Q: The target is a MutS_I domain-containing protein from Desulfonema magnum, and the binder is an 88-residue minibinder.

Target: MLLTVPPFPVKLVTRYNELKQEAPDCVLLMQVGAFMQVMNDDARAVSEITGLKLQMFGDADDPVVLGGFPKSGMDKYVGRLVRAGRSVAIAPPG

Starting binder: SPDVEFLQLFNDPEKGVVYANIEDPDGNVRVIAFDKETKEVSEVSPEDPDVVKVFEDGNGFNDYGASEEELELMREVIEAVTEFIEAQ

Folding the sequences together gives this model.
Amino acid sequence: MLLTVPPFPVKLVTRYNELKQEAPDCVLLMQVGAFMQVMNDDARAVSEITGLKLQMFGDADDPVVLGGFPKSGMDKYVGRLVRAGRSVAIAPPG
Amino acid sequence: SPDVEFLQLFNDPEKGVVYANIEDPDGNVRVIAFDKETKEVSEVSPEDPDVVKVFEDGNGFNDYGASEEELELMREVIEAVTEFIEAQ
């Protein structure tokens, strides 16, 4: 079975992983256009805390987990994360 | 050289629309709607409540669990949106 047929967002995943190394203990929210994106363990944490639904891509054995929400919702999501005891890091575009 | 890069596709079966979150060749991140019935393509605001809901609900296509029908739809959307962006 093909693991990926639509474009796999390699550029986004690579950038997210690079930024995450600089903030390993924070939930990292990476801005992409009008949306804040979150990946992997951070995405799972945000989903558990906020109910945010997730997408899965790539290798069946080691999928990329992706969640997102509009930048305009930032106060809502960050507020929920902070109240749940999580530190949040925000990466602006580019 | 920048091509059209597809970041995410979201299916809204109730409205019969697929939304594509894309990066155009100029580096702008945009949301493009594909109407499954009419095959029409249009740009929509990322602040559109329908777009926000679909994005937050995670109604994306999962490579893992996507049916052959969903895979064909994704290919159709990618082609149509690419043509739309390239015509500008």

Where do they meet?

A: Binder helix 1 lies against target F35, G68, F69 and P70, and helix 2 against target V5 and P6. The binder's strands and loops reach target V32 to Q37 and Q55 to A60. These structures and binding effects are plausible, but all are computed, not measured. Each step is compared with the reference, the best design so far.

Q: The first change is L71S, in helix 2, where leucine rests on target V5. What happens?

A: Computed binding holds level. Serine makes no lasting contact, so the leucine seems dispensable.

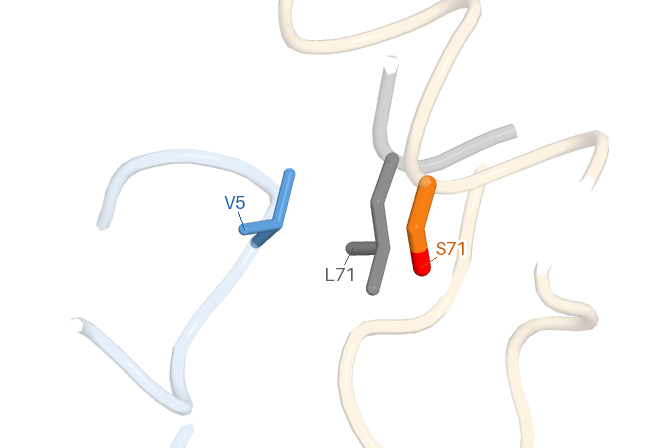
L71S near target V5, with the old side chain gray, the new one orange and target residues blue. These views use one predicted model apiece and draw its polar contacts as dashes; the discussion ignores those that don't recur across predictions.

Q: What about D57N? This helix 1 aspartate only grazes target K53.

A: The modelled interaction is about the same. Asparagine also grazes K53, suggesting the charge adds little in this pose.

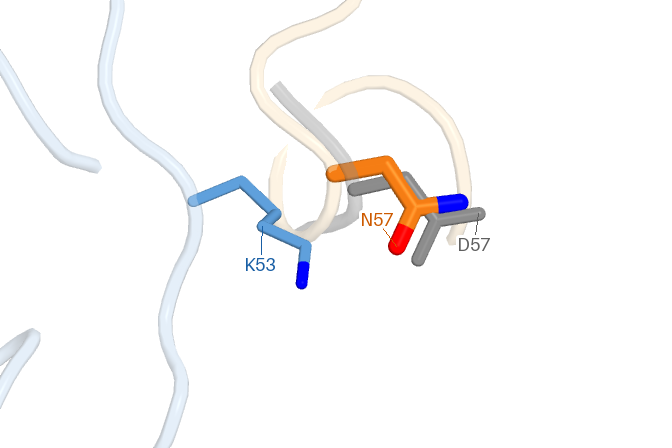
D57N beside target K53.

Q: Loop residue Y64 leans on target A60. What does Y64K do?

A: Predicted binding hardly moves. Lysine finds no steady partner, so the ring's contact is probably worth little here.

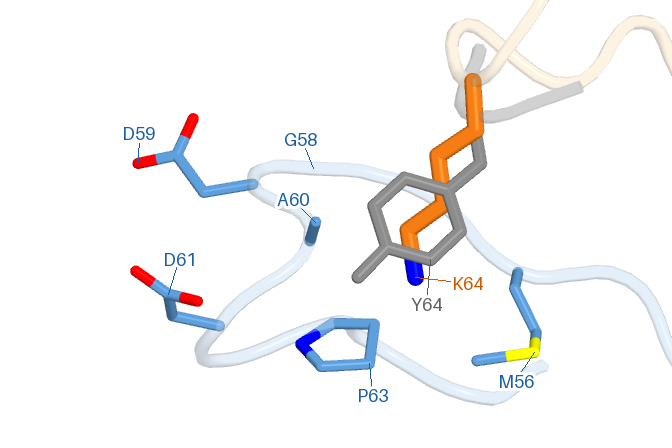
Y64K with target M56, G58 to D61 and P63.

Q: And Y64F, which keeps the ring that meets A60 but drops its hydroxyl?

A: Computed binding stays put. Phenylalanine spreads over target M56 to A60 and P63, yet broader contact brings no gain. The starting design remains the reference.

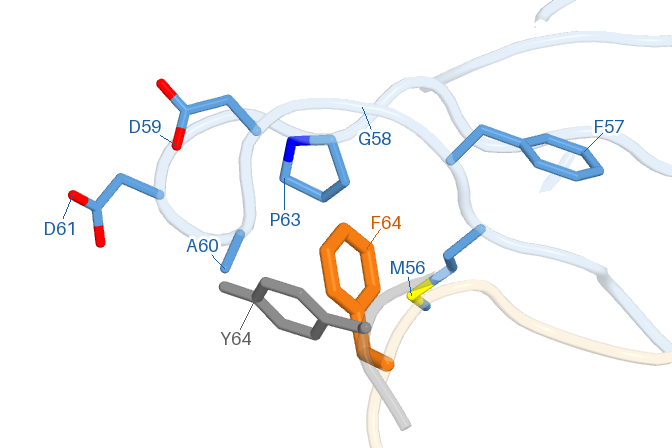
Y64F with target M56 to D61 and P63.

Q: Next come Q8M, N62D and Y64E together. Q8, in strand 1, hydrogen-bonds to target Q37 and touches L66; loop residues N62 and Y64 touch target M56 and A60.

A: The trio is predicted to impair binding, and no reliable placement emerges. Losing the hydrogen bond or adding acids near target D59 could be responsible, but the effects cannot be separated.

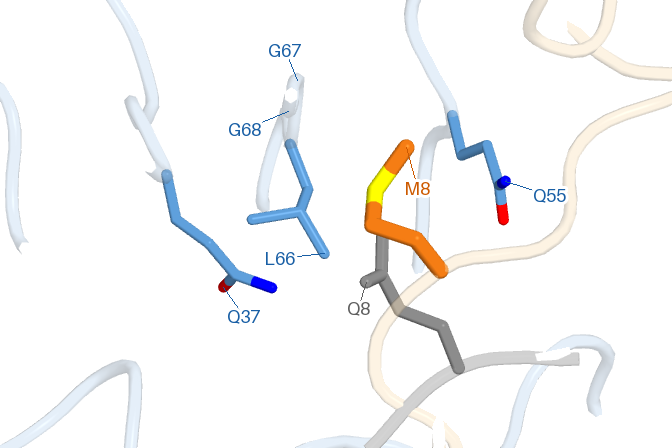
Q8M with target Q37, Q55 and L66 to G68.

Q: How does M74E fare, in helix 2, where methionine lies against target P6?

A: It is predicted to bind about as tightly. Glutamate still reaches P6, perhaps through its nonpolar stem.

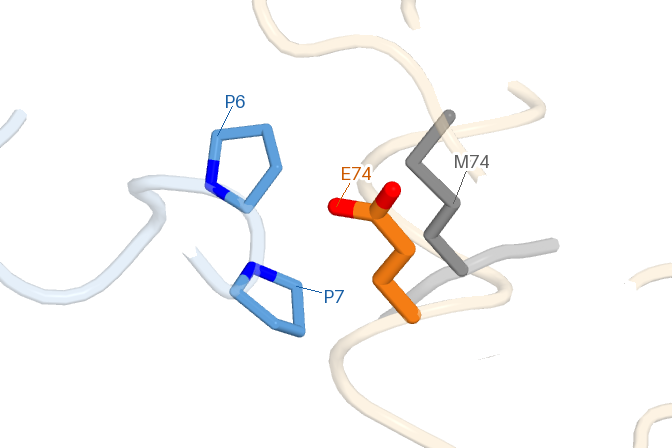
M74E with target P6 and P7.

Q: Now G16P, D63P and G65N, all in loops. Neither glycine has a steady target contact, and D63 only brushes target M56, F57 and G58.

A: The modelled interaction gets stronger, and this becomes the reference. P63 settles against target V5 and F57, and the backbone of binder G60 hydrogen-bonds to target Q55. P16 and N65 make no lasting contact. Stiffer loops may help, though no single change can be credited.

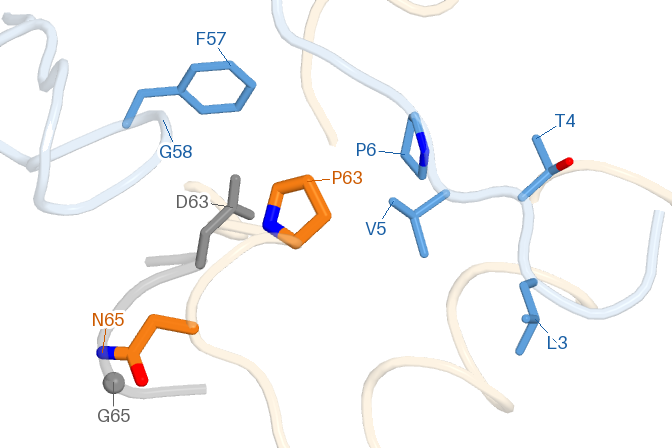
D63P and G65N with target L3 to P6, F57 and G58.

Q: In helix 1, E56 lies on target F69 and P70 and hydrogen-bonds to Y77. What follows from E56R?

A: Computed binding goes down. Arginine only skims target L52, P70 and Y77. It probably cannot replace glutamate as a hydrogen-bond acceptor, and its charge may suit nearby target K76 poorly.

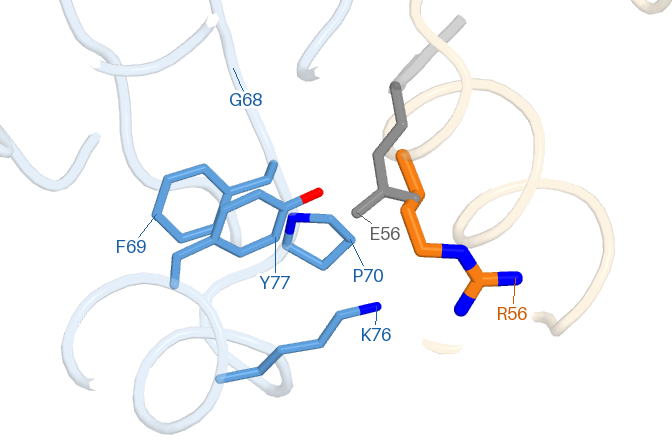
E56R with target G68 to P70, K76 and Y77.

Q: Its neighbor F55 sits on target F35 and G68. What does F55V do?

A: This design is predicted to bind far more tightly and becomes the reference. Valine keeps both partners and adds target F69. The binder shifts, bringing its L7 and Q8 onto target V32 and its F10 onto target F35, while its E23 loses a salt bridge to target K11. The bulky ring may have prevented this seating.

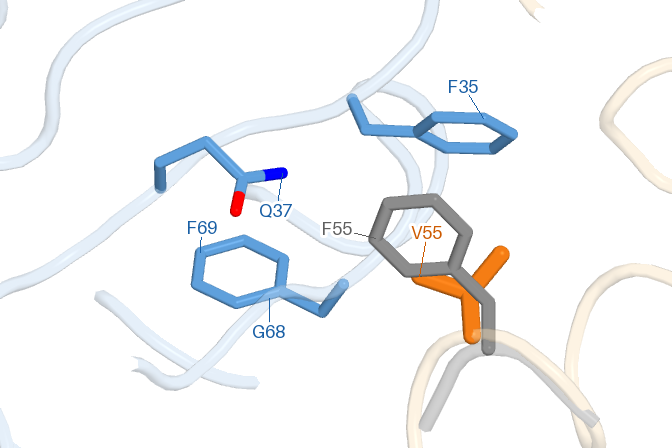
F55V with target F35, Q37, G68 and F69.

Q: What about F10Y, E47L and D57N together? F10, in strand 1, rests on target F35, loop residue E47 touches target S72, and D57 now forms a salt bridge with target K53.

A: They are predicted to destabilize the complex. The pose moves, all three new residues are nearly out of contact, and binder Q8 loses its bond to target Q37. D57N may cost more now that there is a salt bridge to lose, but it is not isolated here.

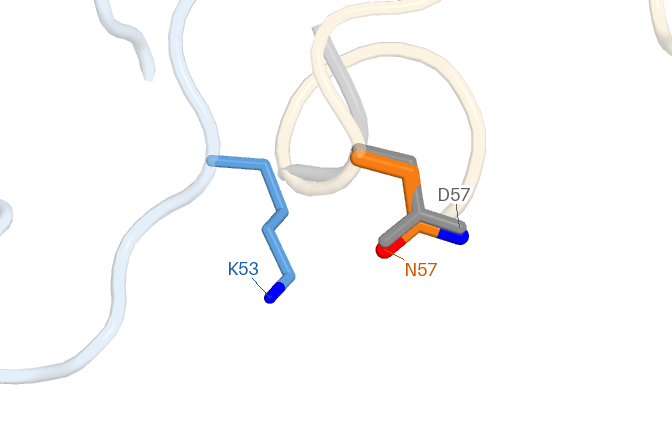
D57N next to target K53.

Q: Loop residue N62 now touches target F57 and G58 and hydrogen-bonds to the G58 backbone. How does N62D alone compare?

A: There is no clear difference in computed binding. Aspartate keeps the F57 contact and the backbone bond, so either side chain appears to serve.

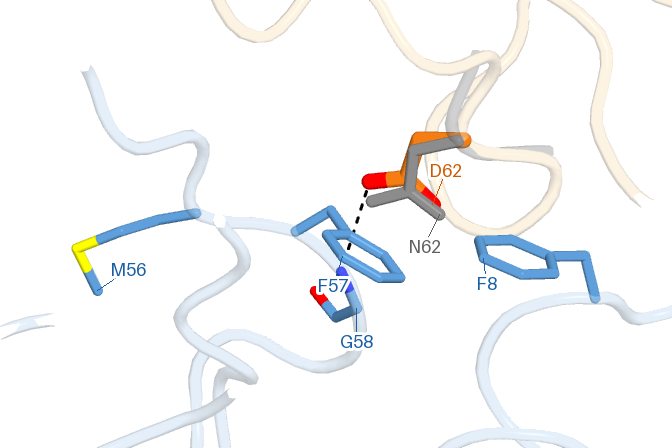
N62D with target F8 and M56 to G58.

Q: Next are V31M, E47D and Y64F. V31, in strand 3, grazes target A34 and F35; E47 touches target S72; Y64 now lies on target P7 and V10.

A: The modelled interaction gets weaker. M31 reaches F35 and F64 moves to target F57 and G58, but D47 scarcely meets S72, and binder L7 and Q8 leave target V32. Methionine may crowd the strands, or aspartate may be too short; the cause stays open.

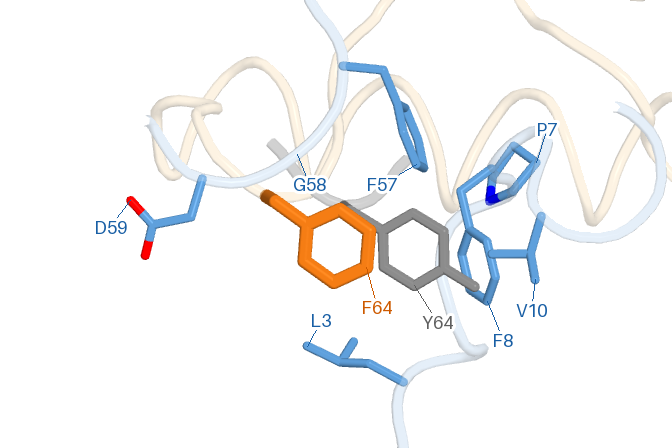
Y64F with target L3, P7, F8, V10 and F57 to D59.

Q: And F10Y by itself, adding a hydroxyl to the ring on target F35?

A: Predicted binding is essentially unchanged, and tyrosine stays on F35. The earlier loss therefore probably involved E47L, D57N or the combination.

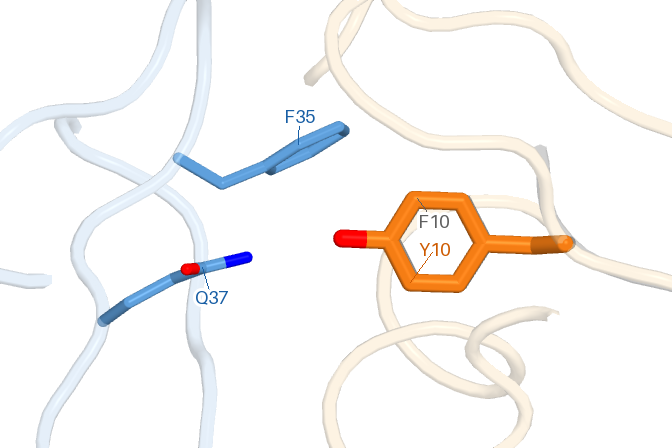
F10Y with target F35 and Q37.

Q: In the reference, loop residue P63 only brushes target V5 and P6. What comes of P63V?

A: Computed binding goes down sharply. Valine just grazes target M56, and binder N62 loses its bond to the target G58 backbone. Proline's value likely lies in shaping the loop, since its own contacts are slight.

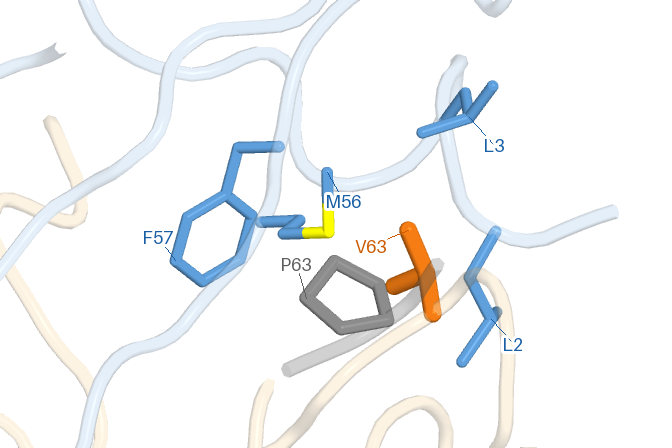
P63V with target L2, L3, M56 and F57, the old binder laid onto the new pose.

Q: V29, in strand 3, sits against target G33 and A34. What about V29A?

A: It is predicted to improve binding, giving a new reference. Alanine keeps only G33, and a few contacts elsewhere disappear. A smaller group may fit this target loop more comfortably, though the contacts do not explain the gain.

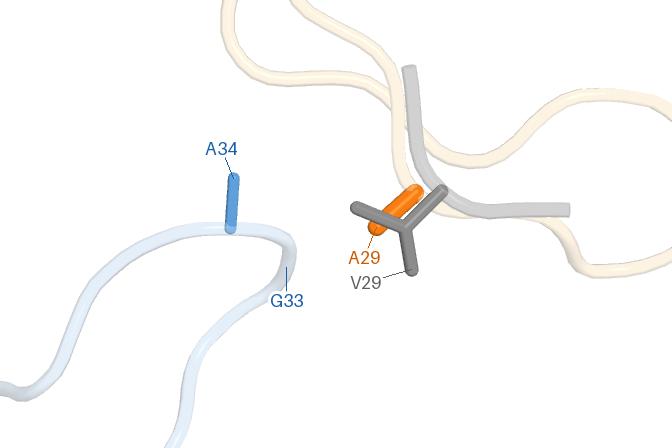
V29A with target G33 and A34.

Q: Now E23Q, E56Y and M74F. E23, in strand 2, skims target G33 and P93. E56 lies on target L52, F69, P70 and Y77, hydrogen-bonding to Y77 and, backbone to backbone, to K53. M74 covers target P6 and P7.

A: The variant is predicted to bind far more weakly, and its position is uncertain. Losing E56 is a plausible cause given E56R, but the other changes may contribute.

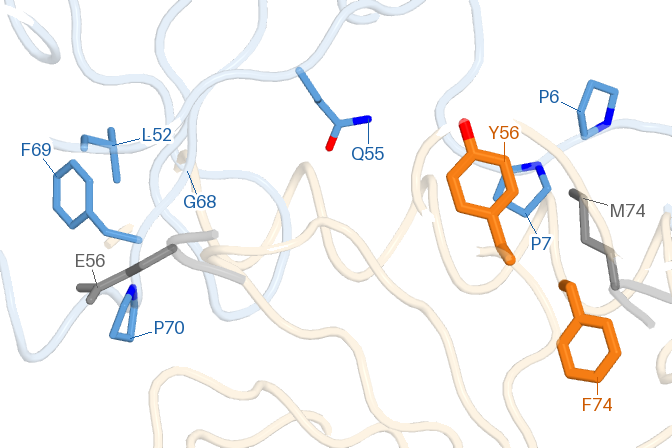
E56Y and M74F with target P6, P7, L52, Q55 and G68 to P70, the variant laid onto the earlier design's pose.

Q: L7, in strand 1, touches target V32 and shares a backbone hydrogen bond with target F8. What does L7F do?

A: The modelled interaction stays comparable. The ring covers target V32 and G33, while binder V55 loses target F69, so gains and losses may cancel.

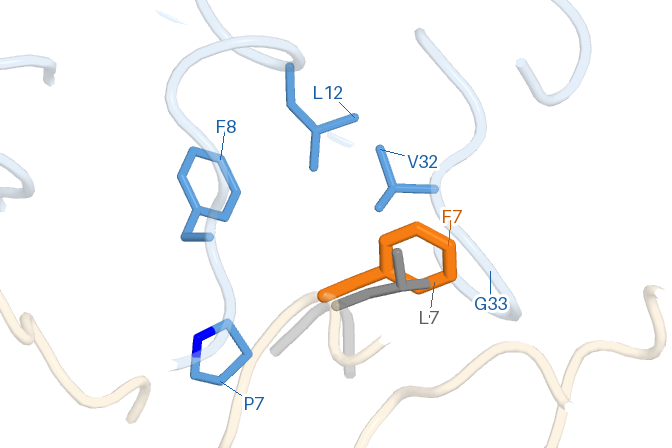
L7F with target P7, F8, L12, V32 and G33.

Q: Which design comes out best?

A: The one carrying G16P, V29A, F55V, D63P and G65N. It is predicted to bind far more tightly than the start, with a confidently modelled interface.

Final binder: SPDVEFLQLFNDPEKPVVYANIEDPDGNARVIAFDKETKEVSEVSPEDPDVVKVVEDGNGFNPYNASEEELELMREVIEAVTEFIEAQ

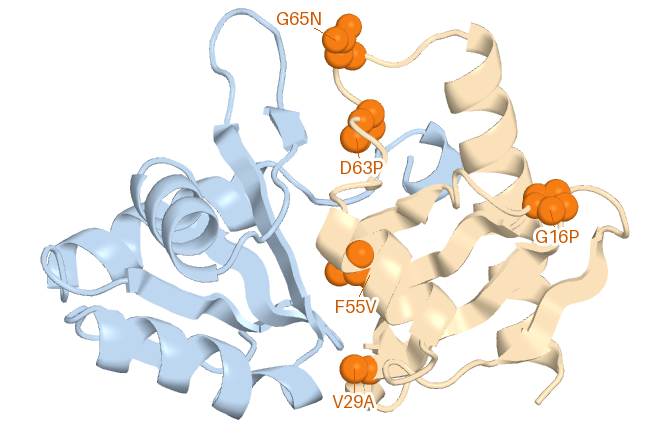
The final complex, with the target pale blue, the binder pale orange and side chains that differ from the start as orange spheres.

Q: What does this target want from a binder?

A: The predictions favor a compact hydrophobic residue at binder 55, against target F35, G68 and F69, and glutamate at 56, bonded to target Y77. They favor alanine over valine at 29, facing target G33, and proline at 63, in the loop that hydrogen-bonds to target Q55 and G58.

Binder F10, V31 and V51 also pack around target F35, while binder Q8 bonds to target Q37 and binder N21 to the backbone of target V32 and A34, although their individual worth is untested. There appears to be room for leucine or phenylalanine at binder 7, phenylalanine or tyrosine at 10, and asparagine or aspartate at 62.

The predictions argue against phenylalanine at 55, arginine at 56 and valine at 63, and more tentatively against replacing Q8 or E47, which changed only in combinations. Overall, they favor close fit and a well-shaped loop over added bulk.